# Interface mutations in a minibinder designed against TsaB

The target was bacterial TsaB, the dimerization subunit of the tRNA threonylcarbamoyltransferase complex.

Target sequence: MILTIRTDKPESEIGLFDSHTKVAYQSWYAHRQLAETIHHRISIILEDNNKTLGDISGIVVYKGPGSFTGLRIGMSVANALAYSMDVPIVAQSGADWTGKGIDALQNGQNENSITPEYGSAANITKPRK

Starting 80-residue minibinder: QFSSKEWRKILFKSARELATDILEEAKKIKDGDEDEIEDLRELAKVAVKFIEDLERKSSDSPEAEEIKNLAKELKKQFGL

This is the structural model for those sequences.
């Protein structure tokens, strides 16, 4: 299963994919509570689909544009998951970010850790009010 | 709801990832971009709260001690 994470706006999203087939999807209003809620939301989407952390084979994270705070929390969680489960991770943007990320993972790409690189953070914008 | 040892380790790792991202980013913006400093301070408040919540739920452990020290560093760096 591929886990997808998107945290660019107050409503956050997670998904589970079998190759390019979306198997599960959850969104929730995380505004100002993203760090407190995201791990629990991931545990629930796995459990509800009879999956465990061990069933995750790769991670796609949305890298922006969007909320500075939201995107960095999402990236930190994604990095922690990729490290802890020893699975590949990629970051994508644009409308087809999940499809592009799954293609990248299937082609053996692994960024190892999503760093908002010093100088590449141009995709991160100020929070919308 | 996080009863597994595995999930607890992931939570500590997430806290470490977030805190270290903030501290590294602070090194890059120290030349006076007030909007970026303010954004980073708000993120630091979130990280400190997240770590403190984890500390309340955890007994003494090497992972808990590490994130406790990171929270102290964040508070010092950002005046929290």

The site was mostly helical. Binder helix 1 ran from target H39 and L53 past S76 and A80 to R72, while helix 2 covered target F68, I73 and A35. All structures and outcomes described here were computed, not measured in the laboratory.

## 1. L11H and L43W

Binder L11 touched target H39, and L43 lay against target F68, T69, R72 and I73. According to the model, L11H with L43W probably impaired recognition severely. H11 still met H39, but W43 lost T69 and I73, suggesting that the indole was too bulky for the leucine's place.

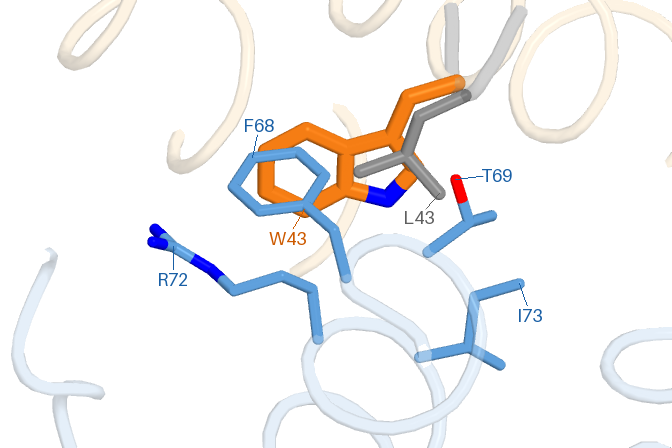
L43W beside target F68, T69, R72 and I73, with the old side chain gray, the new one orange and target residues blue. The close-ups each come from a single predicted structure, whose polar contacts are dashed; the text counts only contacts that most of the models share.

## 2. F2K, W7L and L11Q

Binder F2 touched target H39 and H40, W7 spanned target H39, I42, S43 and L53, and L11 also met H39. With F2K, W7L and L11Q, the target was predicted to be held more weakly. Q11 kept its contact, but K2 had no stable partner and L7 lost I42 and L53. Removing the aromatic rings probably left this patch poorly covered.

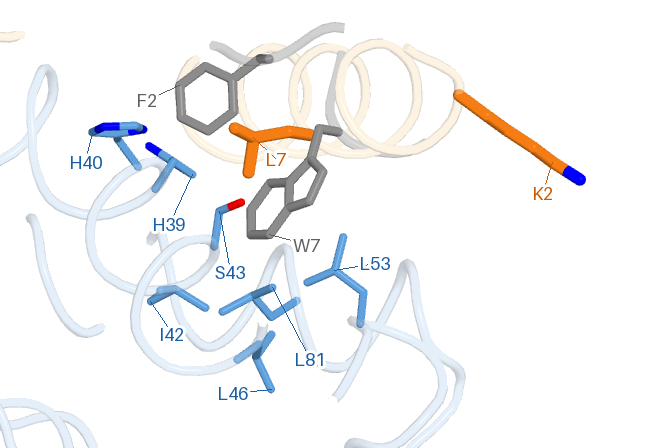
W7L and F2K beside target H39, H40, I42, S43 and L53.

## 3. E17Q, L18I and L40I

Binder E17 rested on target S76, N79 and A80, L18 on I73 and S76, and L40 on F68. The prediction placed E17Q, L18I and L40I far below the best design so far. Q17 and I18 kept only S76, and I40 disengaged, although binder V46 gained target I73. Isoleucine branches closer to the backbone than leucine and may have lacked the reach.

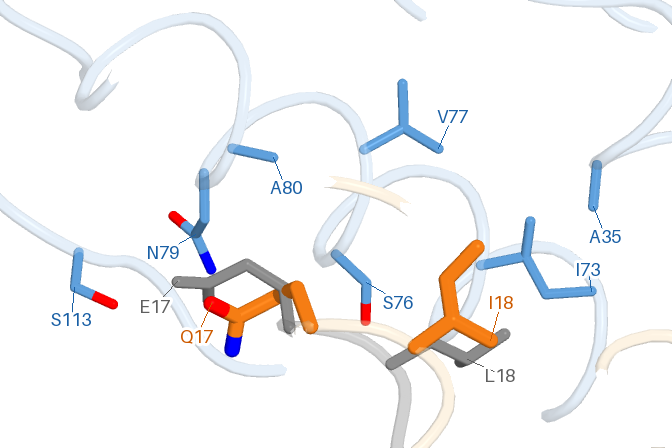
E17Q and L18I beside target I73, S76, N79 and A80.

## 4. D21Y and D39W

Binder D21 formed a salt bridge with target R72, and binder D39 touched target F68. D21Y with D39W left the modelled hold much looser. Y21 only grazed target S76, W39 met R72 and I73, and the binder shifted, losing its hydrogen bond from S14 to target H39. The large rings may have forced this displacement.

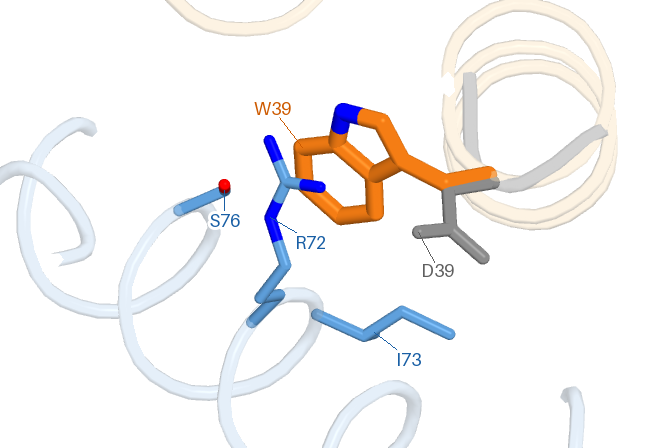
D39W beside target R72, I73 and S76, with the old binder superimposed on the new pose.

## 5. S14W and K28I

Binder S14 hydrogen-bonded to target H39 and touched V77, whereas K28 had no lasting contact. S14W with K28I made predicted binding far inferior. W14 reached target A35, I38, H39, V77 and A80 and hydrogen-bonded to S76, but the binder moved and its E17 lost S76 and N79. The tryptophan probably acted as a wedge, gaining contacts at its neighbours' expense.

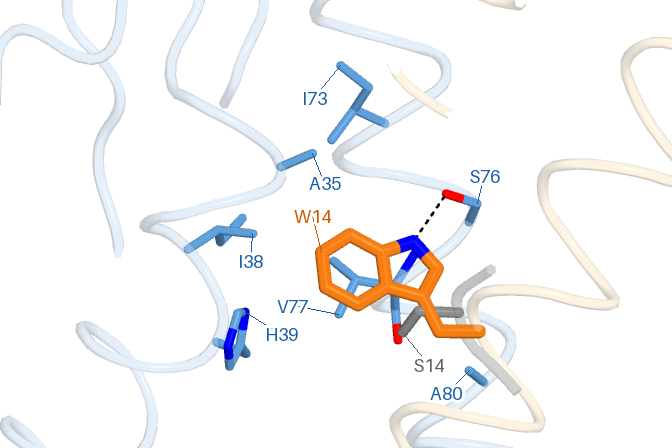
S14W among target A35, I38, H39, S76, V77 and A80.

## 6. Q1R, L40H and L43D

Binder Q1 brushed target H40, L40 touched target F68, and L43 covered the patch around F68 and I73. In the Q1R, L40H and L43D variant, the computed association was weaker. R1 made no stable contact. Binder H40 hydrogen-bonded to target R72 and touched Y118, while D43 hydrogen-bonded to T69 and formed a salt bridge with R72. Binder E25 lost its own bridge to R72. The new polar bonds apparently did not repay the lost hydrophobic packing.

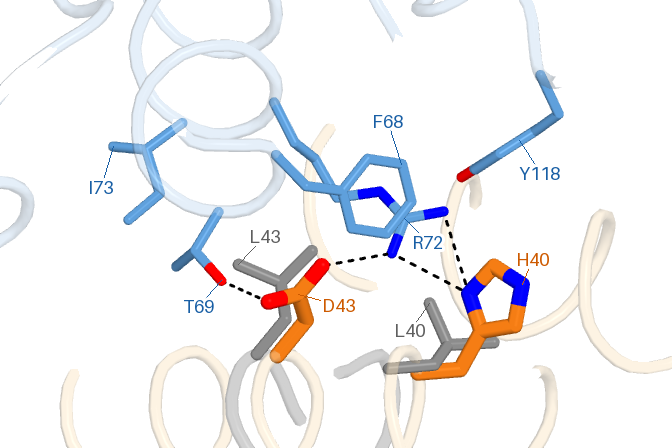
L43D and L40H beside target F68, T69, R72, I73 and Y118.

## 7. W7Y and D35A

Binder W7 covered target H39, I42, S43 and L53, while D35 skimmed target K126. The model indicated that W7Y with D35A probably harmed recognition greatly. Y7 kept H39 and L53 and hydrogen-bonded to the H39 backbone, but lost I42 and S43. A35 had no partner, and the binder shifted. Like leucine, tyrosine seemed too small to replace the indole.

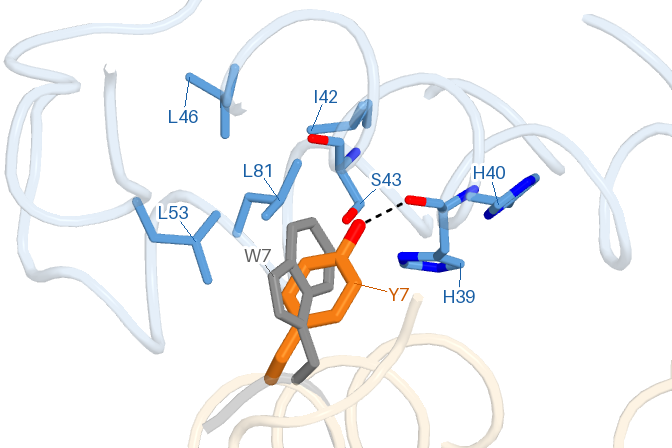
W7Y beside target H39, I42, S43 and L53.

## 8. L18Q and F50I

Binder L18 lay against target I73 and S76, and F50 against target A35 and H39. With L18Q and F50I, the target was expected to be held far more weakly. The model could not place this variant reliably, so contacts could not explain the result.

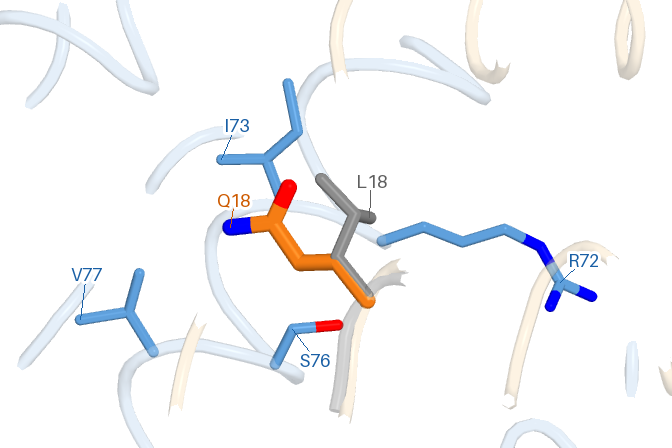
L18Q beside target R72, I73, S76 and V77, with the variant superimposed on the earlier pose.

## 9. K13G, D39K and S59P

Binder K13 touched target A80 and Y83, D39 touched target F68, and S59 sat in a loop outside the interface. K13G, D39K and S59P were computed to be about level with the best design so far, and were not kept. G13 scarcely reached A80, and K39 still met F68. Neither the lysine at 13 nor the charge at 39 appeared essential.

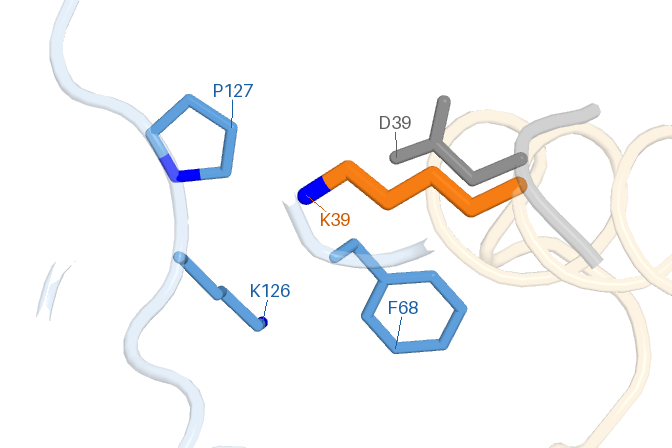
D39K beside target F68, K126 and P127.

## 10. Q1N and E17F

Binder Q1 grazed target H40, and E17 touched target S76, N79 and A80. Q1N with E17F left the predicted hold much as it was, and neither was retained. N1 had no stable partner, while F17 kept the glutamate's contacts and added target Y83. This surface seemed to accept a ring without rewarding it.

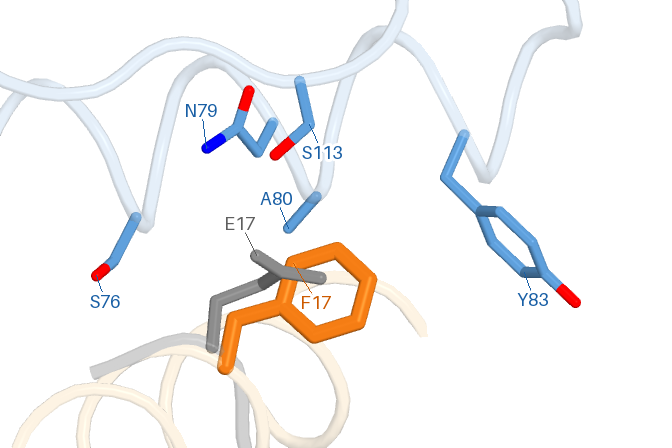
E17F beside target S76, N79, A80 and Y83.

## 11. K13P and F50E

Binder K13 rested on target A80 and Y83, and F50 on target A35 and H39. In predicted binding, K13P with F50E was far inferior to the best design so far. P13 only brushed target A80 and S84, and E50 disengaged. Proline may have distorted helix 1, while glutamate replaced an aromatic surface with a charge near the acidic target E36.

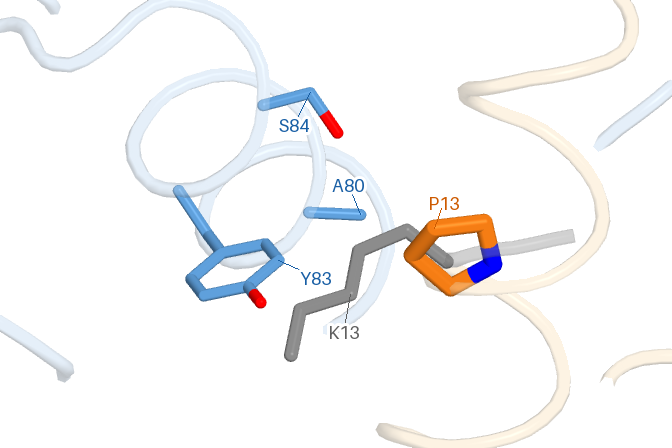
K13P beside target A80, Y83 and S84.

## 12. L43I and F50L

Binder L43 contacted target F68, T69, R72 and I73, and F50 contacted target A35 and H39. In the L43I and F50L variant, the modelled association was much weaker. I43 lost I73, and L50 retained only a glancing contact with A35. Hydrophobicity without matching shape was apparently insufficient.

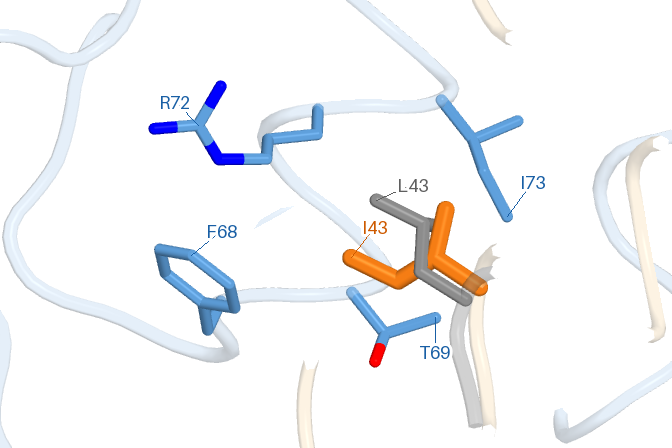
L43I beside target F68, T69, R72 and I73.

## 13. L18Y, D35F and L40I

Binder L18 touched target I73 and S76, D35 skimmed K126, and L40 met F68. By the model's estimate, L18Y, D35F and L40I probably impaired recognition. Y18 added target A35 and V77, F35 found no partner, and I40 kept F68 this time. Binder E6, I10 and S14 each lost a contact, suggesting that the tyrosine disturbed the seating of helix 1.

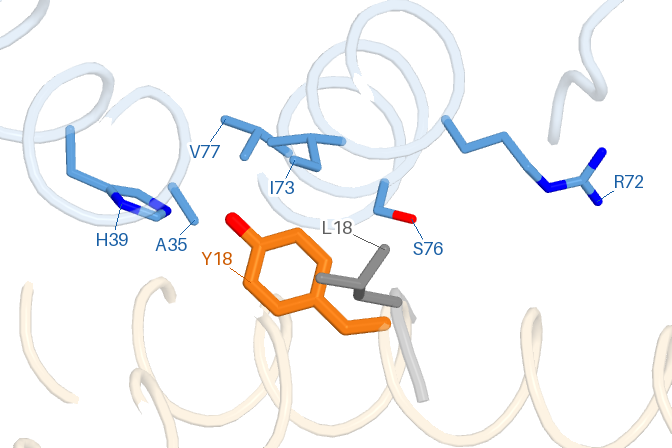
L18Y beside target A35, I73, S76 and V77.

## 14. E6L and D35E

The starting design was still the best so far, with its E6 on target L53 and its D35 just reaching target K126. With E6L and D35E, the target was predicted to be held more tightly, and both were carried forward. L6 touched L53 and S84, and E35 formed a salt bridge with K126. Binder K9 gained target S84, and E17 hydrogen-bonded to target N79. Leucine probably suited the nonpolar L53, and glutamate offered longer reach, but their contributions were not separated.

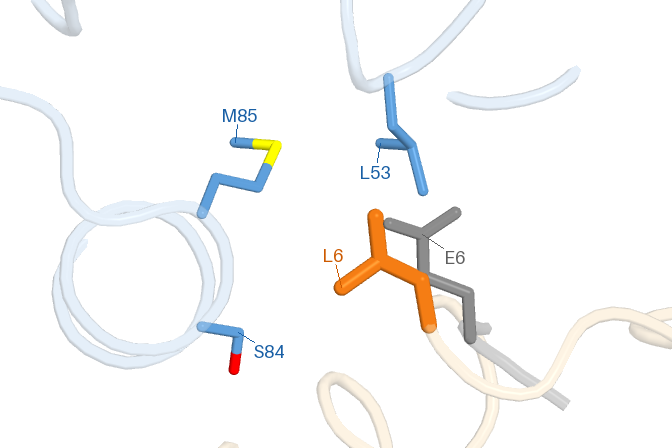
E6L beside target L53, S84 and M85.

## 15. S14T, E25R and G32I

Binder S14 hydrogen-bonded to target H39, E25 paired with target R72, and the loop residue G32 had no lasting contact. The prediction placed S14T, E25R and G32I above the best design so far, and all were kept. T14 preserved the hydrogen bond and nestled against H39 and V77, its methyl plausibly filling a small gap. R25 met target Y118, while I32 remained unengaged. Binder D21 exchanged its R72 salt bridge for contact with target P116 and a hydrogen bond to Y118, and binder E36 gained target F68. Engaging this target loop may have offset the lost bridges.

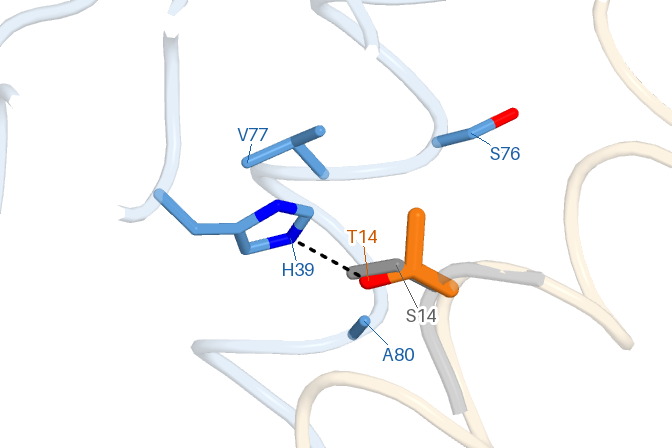
S14T beside target H39, S76, V77 and A80.

## 16. E17F, E42D and V46L

Binder E17 touched target S76 and hydrogen-bonded to N79, E42 had no stable partner, and V46 touched target I73. E17F, E42D and V46L left the computed hold essentially unchanged and were not adopted. F17 added target A80 and Y83, D42 formed a salt bridge with target R32, and both D42 and L46 reached T69. These gains may have been balanced by losing the N79 hydrogen bond and the bridge from binder K49 to target E36.

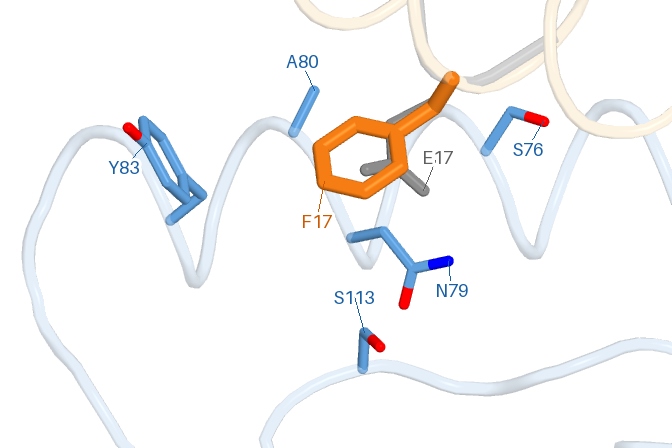
E17F near target S76, N79, A80 and Y83.

## What the predictions favored

The best design overall was design 15, carrying E6L, S14T, E25R, G32I and D35E.

Final sequence: QFSSKLWRKILFKTARELATDILERAKKIKDIDEEEIEDLRELAKVAVKFIEDLERKSSDSPEAEEIKNLAKELKKQFGL

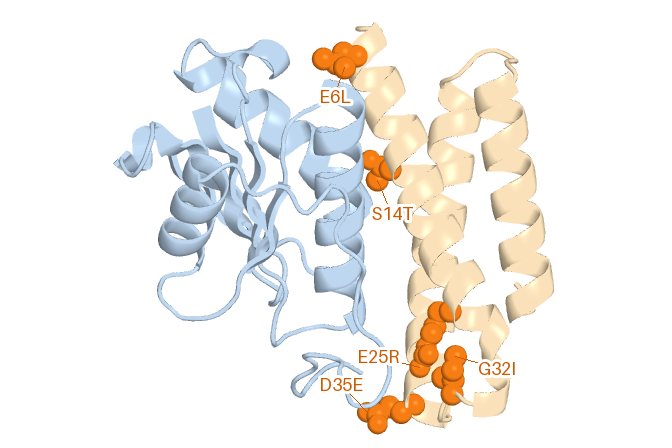
The final complex, with the target pale blue, the binder pale orange and the mutated side chains as orange spheres.

Because mutations came in groups, preferences at single positions remained inferences. The predictions favored aromatic binder residues F2, W7 and F50, together with L11, around target H39, and aliphatic L6 and I10 against target L53. Leucines at binder positions 18, 40 and 43 suited the target surface from F68 to S76, and position 14 suited a small hydroxyl side chain.

Polar binder residues completed the modelled interface: D21 and R25 met target Y118, E35 finally paired with target R128, and K49 with target E36. Binder positions 13, 17 and 39 tolerated some changes.

The predictions disfavored designs with smaller side chains at binder positions 7 or 50, large rings at 14, 18, 21 or 43, polar or β-branched replacements for the interface leucines, or proline within helix 1. They favored modest additions that preserved the existing packing.